Nanobody design against the hydrogenase maturation factor HypB

The target, bacterial HypB: MEKVNDRLVQLEIDVLNANDKKAQQNREKFLNKHILALNLVSSPGSGKTTLLCKTIERISKDFKLAVIEGDQQTLNDAERIRATGCRAIQINTGEGCHLDAEMIDEACEKIKPEDRSILFIENVGNLVCPAAFDLGEDCKVVVLSVTEGEDKPIKYPDMFAASSVMLLNKIDLLPYLDFDVEKCKEYAKRVNPDIEIIEVSATKGTGMNEWIGWLKNRFSRLA

The starting nanobody (VHH): EVQLVESGGGVVQPGRSLRLSCAASGFEISKYSMHWVRQAPGKGLEWIGNINQLGVTEYNPSLKSLVTISRDDSTNTLYLQMNSLRAEDTAIYYCARHVVDPRRRSSFYWGKGTLVTVSS

Co-folded model of the target and the binder:
Amino acid sequence: MEKVNDRLVQLEIDVLNANDKKAQQNREKFLNKHILALNLVSSPGSGKTTLLCKTIERISKDFKLAVIEGDQQTLNDAERIRATGCRAIQINTGEGCHLDAEMIDEACEKIKPEDRSILFIENVGNLVCPAAFDLGEDCKVVVLSVTEGEDKPIKYPDMFAASSVMLLNKIDLLPYLDFDVEKCKEYAKRVNPDIEIIEVSATKGTGMNEWIGWLKNRFSRLA
Amino acid sequence: EVQLVESGGGVVQPGRSLRLSCAASGFEISKYSMHWVRQAPGKGLEWIGNINQLGVTEYNPSLKSLVTISRDDSTNTLYLQMNSLRAEDTAIYYCARHVVDPRRRSSFYWGKGTLVTVSS
């Protein structure tokens, strides 16, 4: 009885470690091909998909692009991405709140990102669950809208601790809102002193040149 | 040495409640985001929820009405309260410590797991 339970526990431990192994394999493949893989994370309503579409429009003449969309529902976000002319594949997560490394590997076998390209992974809109799962990405990009609470970096510290850059989106709405930008930045820096913060309005274009500059710099310095 | 040891599993009847414990050693649980994750037979990992360094909890929306996560800093113990248990709640339940390394890569340090069987 005890020996049977030990073997069952050992088999489940092996399953738990499988994601980290797959993520490392994904990471090696991306680096070998000079693919900048970015994991876009946010809560719902952050404007992440719109921001991604506007980003693609600005850089598609300079870079080869591919998009993996994680979605709990229909194909709406993937269709919006494809309308920009960019290749996109959707992963339906069902009731799941996150992507995992195996899903990314399978999606990459289908979409086949090109050498020297940028791969955007648009994660499920959840500020907690996706922070915990390594996909093999170069870094996480957290999108936070000024329509959310300025204290979200300290309420959801794991995501901001795991992210390289925060895009503070929808800044064109600030005149109509009681959102303290400087306090939000202070909270983010408290959680992650190295986080870069870029204020943007995807629809108005404000701050997009700085974001694109960050992308180009990250791509050129990739391994 | 960091260790996470789950306990409180066993056979329980449908409709009952069960409280799982996770005893931590080698670190202070109040300084990390602590998670519960489960794996049903033949299924992938299913995230249940977490409690972060500030004591803020978040839950998988599909389980939110059925579970409560808490911790006791004085005993360095994480808890999962599960109510109205169903056959589909049969799983190995793991506690896990979320870790972000200096390269900003997330991982879990996993516990050993405890089996919960919901059966009449």

Numbering runs sequentially along each chain and follows no antibody scheme. The nanobody's CDR2 loop lies against target residues Ile154 to Pro157, and CDR1 reaches the neighbouring Asp158. CDR3 covers a target patch of small side chains, Ala131, Ala132, Ala161 and Ala162, and extends to Asn192 and Asp194. The framework also takes part, with its Leu45 and Trp110 resting on target Leu16 and its Trp47 on target Val128.

All structures and binding effects here come from computation, not experiment. Each variant is made from the incumbent, the best design so far, and compared with it. Mutations are always in the binder.

1. F108V shrinks a CDR3 phenylalanine that rests on target Ala132 and Phe133. Predicted affinity after F108V stands below that of the incumbent, so Phe108 stays. The variant has no reliable modelled pose, but a short, branched valine probably cannot cover the surface that the ring does.

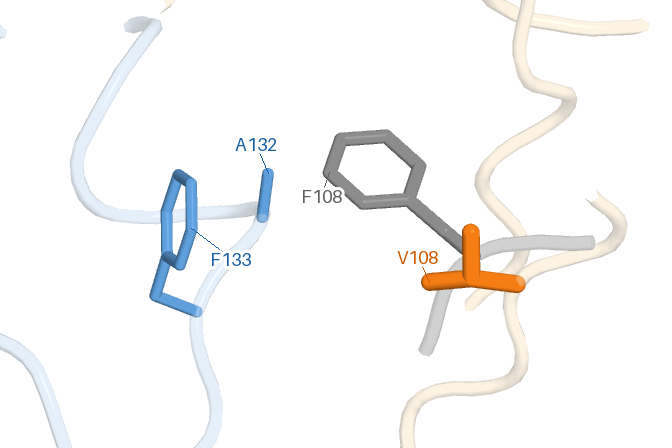
F108V, overlaid on the earlier pose, with the old side chain in gray, the new one in orange, and target Ala132 and Phe133 in blue. Throughout, dashed lines are the polar contacts of just the one model drawn; the discussion ignores those that don't recur across predictions.

2. S107T adds a methyl group to a CDR3 serine that only grazes target Asp20. Against the target, the S107T form is predicted to perform worse than the incumbent and is dropped. Its placement is uncertain, and so faint an original contact does not explain the loss.

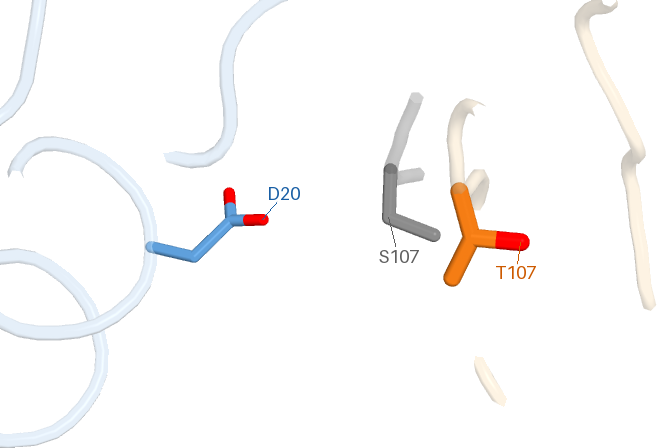
S107T beside target Asp20.

3. S106Y replaces a CDR3 serine that hydrogen-bonds to the backbone of target Ala131 and lies against Ala132. Due to S106Y, the modelled interaction is undermined, and serine is kept. No dependable pose emerges, though a tyrosine may be too bulky where the loop runs so close to the target.

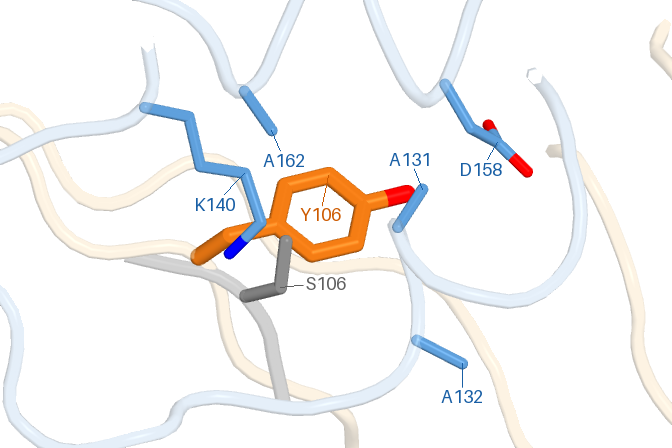
S106Y among target Ala131, Ala132, Asp158 and Ala162.

4. S33K/N52V/E58W/H98S alters all three CDRs. The old residues each make a hydrogen bond to the target: Ser33 to Asp158, Asn52 to the Lys155 backbone, Glu58 to Tyr156, and His98 to the Ala131 backbone. Computed affinity after these mutations falls below that of the incumbent, and none is retained. The variant cannot be placed with confidence. Disrupted hydrogen bonding is a plausible cause, but no single mutation can be blamed.

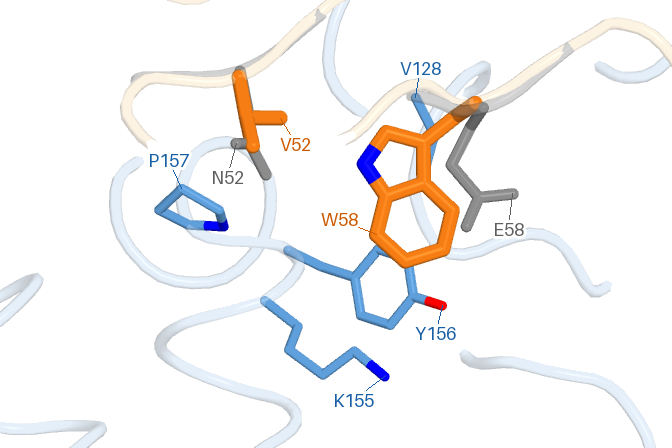
E58W and N52V, overlaid on the earlier pose, with target Val128, Lys155, Tyr156 and Pro157.

5. S106A removes the hydroxyl from the serine that bonds to the backbone of target Ala131. The S106A form is expected to perform worse than the incumbent and is set aside. Its binding geometry is unresolved. Alanine may give up a polar contact while still pressing a methyl group into a tight space.

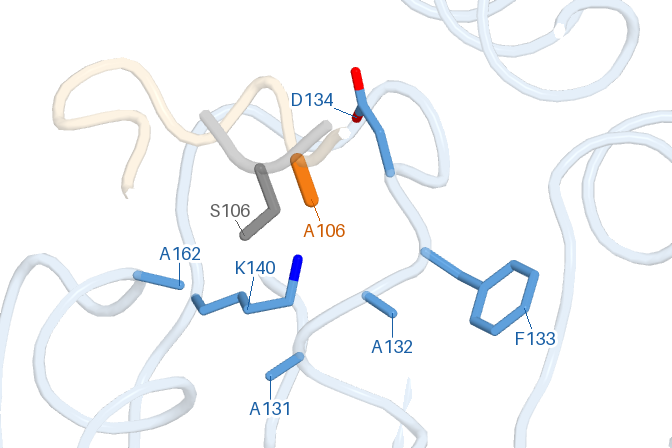
S106A near target Ala131, Ala132, Phe133 and Asp134.

6. L54F puts an aromatic ring in place of a CDR2 leucine that touches target Ile154. Due to L54F, the predicted interaction is reinforced, and the variant becomes the incumbent. Phe54 lies against both Ile154 and Pro157 of the target, although framework Ile92 loses contact with target Glu12. The broader side chain probably buries more of this nonpolar patch.

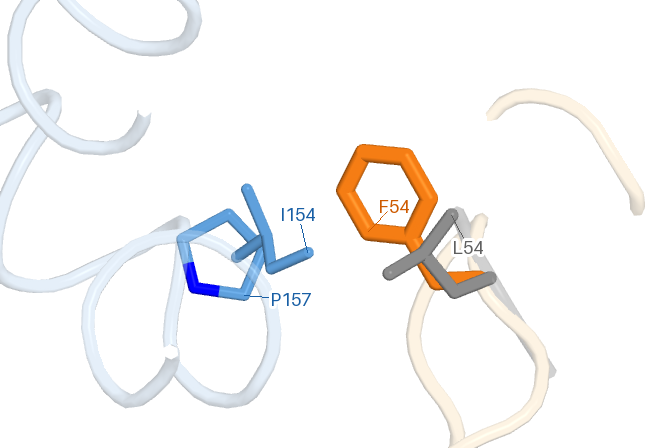
L54F with target Ile154 and Pro157.

7. V56F enlarges a nearby CDR2 valine that just brushes target Lys155. Predicted affinity after V56F stands above that of the incumbent, so the mutation is carried forward with L54F. Phe56 settles against target Ile154 and Lys155. The ring likely spans a gap that valine leaves open, and the hydrocarbon stem of a lysine can serve as a packing surface.

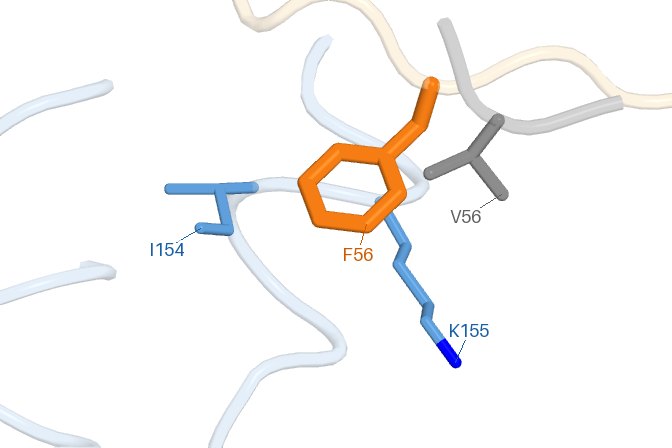
V56F with target Ile154 and Lys155.

8. F54A removes the ring of Phe54, which in the current incumbent contacts target Ile154, Pro157, Arg190 and Val191. Against the target, the F54A form is computed to perform far worse, and Phe54 stays. Ala54 makes no lasting contact. Binder Asn52 and Phe56 also lose their hold on target Ile154, and binder Gln53 leaves target Pro157. Contacts gained elsewhere do not compensate, which suggests that the ring both packs against the target and steadies the rest of CDR2.

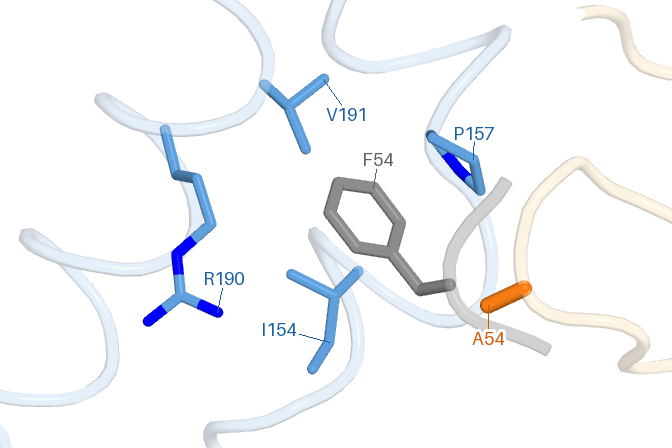
F54A with target Ile154, Pro157, Arg190 and Val191.

9. R104H changes a CDR3 arginine that forms a salt bridge with target Asp194, hydrogen-bonds to Asn192 and the Ala161 backbone, and touches Ala162. With R104H, the modelled interaction is weakened, so arginine remains. His104 keeps the contacts with both target alanines but loses those with Asn192 and Asp194. Being shorter and mostly uncharged, histidine probably lacks the reach and charge for them.

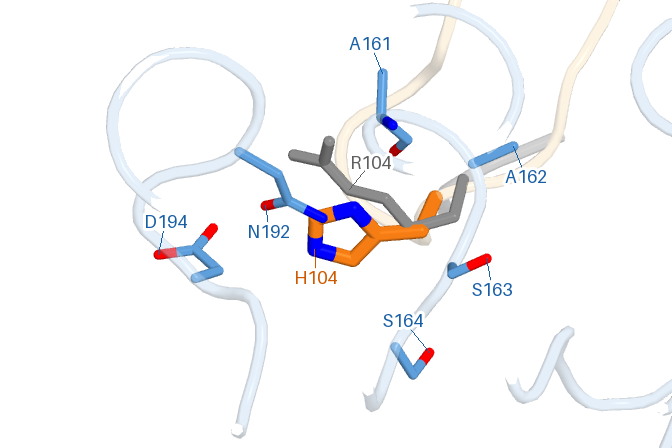
R104H with target Ala161, Ala162, Asn192 and Asp194.

10. S106Y returns, now alongside Phe54 and Phe56, again replacing the serine bonded to the backbone of target Ala131. Expected affinity after S106Y stands far below that of the incumbent, and the variant is discarded. Tyr106 touches target Ala162, but the serine's bond is gone, and binder Arg104 loses its bonds to target Ala161, Asn192 and Asp194. The large ring seems to push the arginine out of position.

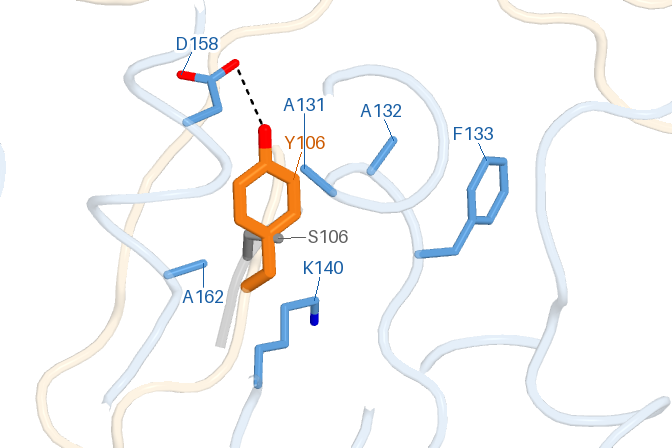
S106Y with target Ala131, Ala132, Phe133 and Ala162.

11. F54G/R104G/R105E/S106D strips the ring from the target's Ile154 patch and the arginine from its Asp194. It also puts acids in place of Arg105, which lies against the like-charged target Arg27, and Ser106, which bonds to target Ala131. This form is predicted to perform far worse than the incumbent and is rejected. No trustworthy pose is found. Losing Phe54 and Arg104 probably outweighs any relief of charge repulsion, though the effects cannot be separated.

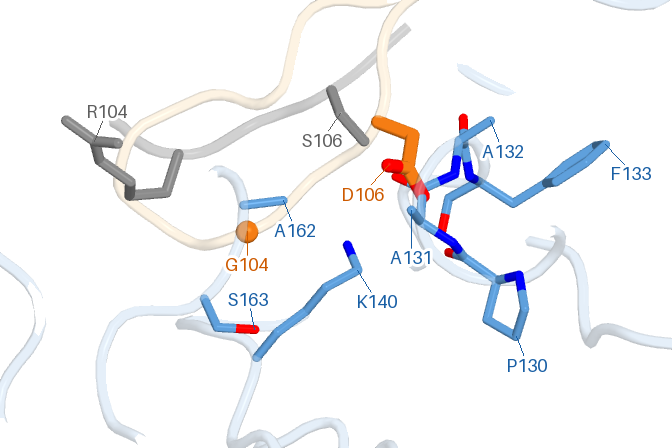
R104G and S106D, overlaid on the earlier pose, near target Ala131, Ala132 and Ala162.

12. N52H/F54Y/R104L/F108M changes the same ring and arginine, along with Asn52, which bonds to the backbone of target Ile154 and Lys155, and Phe108, which covers target Ala132. Due to these mutations, the computed interaction is severely undermined, and the incumbent holds. The new contacts cannot be read reliably. Leucine cannot form the arginine's salt bridge, but the other mutations may also contribute.

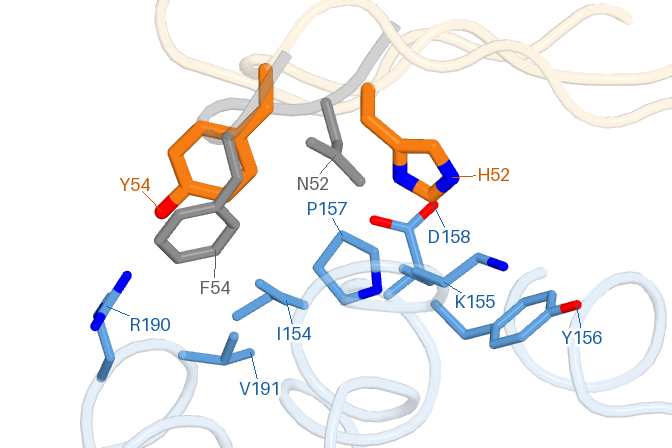
N52H and F54Y with target Ile154, Lys155, Pro157, Arg190 and Val191.

13. H98F replaces a CDR3 histidine that now leans on target Asp158 and hydrogen-bonds to it. Predicted affinity after H98F stands above that of the incumbent, and the mutation is adopted. Phe98 gives up the hydrogen bond but fits against target Ala131, Ala132 and Asp158, while binder Arg104 slips off target Ala162. A nonpolar ring apparently suits the alanine patch well enough to cover these losses.

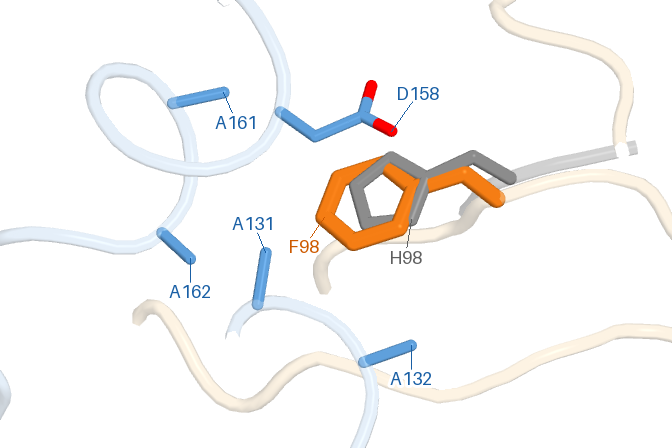
H98F with target Ala131, Ala132 and Asp158.

14. S33T/E58N/S106G/S107R changes residues that respectively bond to target Asp158, contact Val128 and Tyr156, bond to Ala131, and skim Asp20 and Ala132. Against the target, this form is modelled to perform better than the incumbent and replaces it. Thr33 keeps the bond to target Asp158 and adds packing there. Asn58 bonds to the backbone of target Lys155 and rests on Tyr156. Gly106 and Arg107 make only glancing contacts, and framework Trp47 leaves target Cys129. The gain may come from Thr33, Asn58 or the backbone freedom of glycine, but no variant isolates these. The hydrogen bond of Ser106 appears dispensable in this combination.

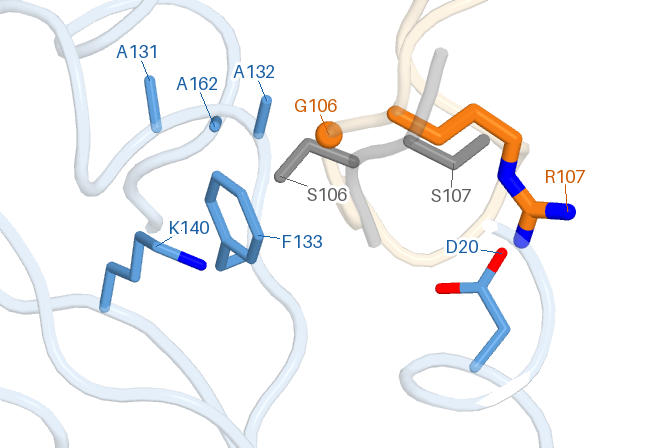
S106G and S107R near target Asp20, Ala131, Ala132 and Phe133.

15. T33H places a ring where CDR1 Thr33 touches and hydrogen-bonds to target Asp158. Due to T33H, the predicted interaction is greatly undermined, so threonine stays. His33 presses against target Pro157 and Asp158 without the hydrogen bond, and binder Gln53 loses contact with that proline. The position seems to suit a small hydroxyl-bearing side chain.

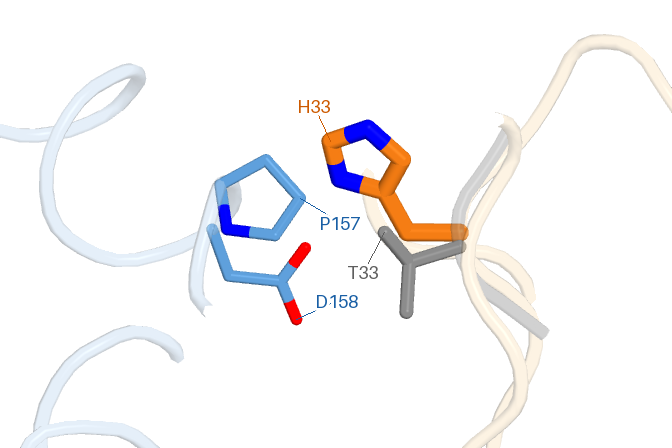
T33H with target Pro157 and Asp158.

16. E28S removes the charge from a CDR1 residue with no persistent target contact. Computed affinity after E28S stands about level with that of the incumbent, which is kept. Ser28 makes no lasting contact either, as fits a position outside the interface.

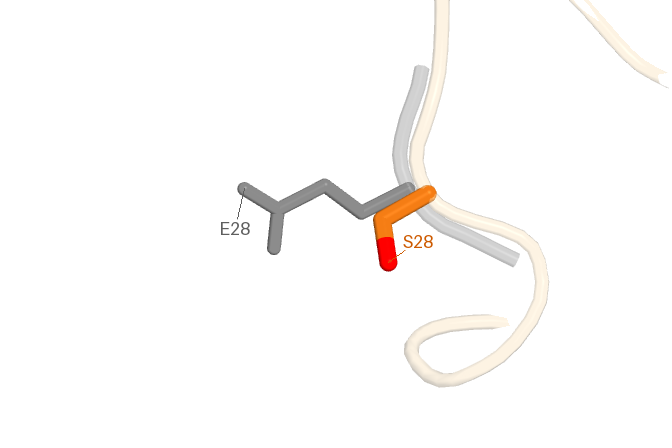
E28S, with no target residue near enough to be drawn.

The best design overall is variant 14, which carries S33T/L54F/V56F/E58N/H98F/S106G/S107R. It is predicted to bind far better than the starting nanobody, and its interface is modelled with confidence.

Its sequence: EVQLVESGGGVVQPGRSLRLSCAASGFEISKYTMHWVRQAPGKGLEWIGNINQFGFTNYNPSLKSLVTISRDDSTNTLYLQMNSLRAEDTAIYYCARFVVDPRRRGRFYWGKGTLVTVSS

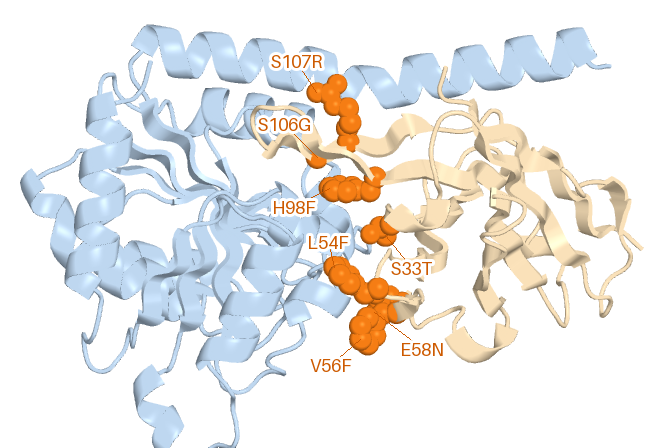
The final complex, with the target in pale blue, the binder in pale orange, and side chains that differ from the start as orange spheres.

Against HypB, the predictions favor aromatic packing supported by well-placed polar contacts. The clearest gains come from phenylalanine at binder positions 54 and 56, around target Ile154, and at 98, over target Ala131 and Ala132. Binder Phe108 is worth keeping beside that alanine patch. Among polar residues, they favor serine or threonine at 33 for target Asp158, and a long, positive arginine at 104 for target Asn192 and Asp194. Binder Asn52 and Asn58 bond to the target backbone, though neither is tested alone.

The predictions argue against shrinking binder residues 54 or 108, shortening Arg104, or placing a ring at 33 or 106. Position 106 does best as serine, or as glycine within the final combination, and even alanine is disfavored there.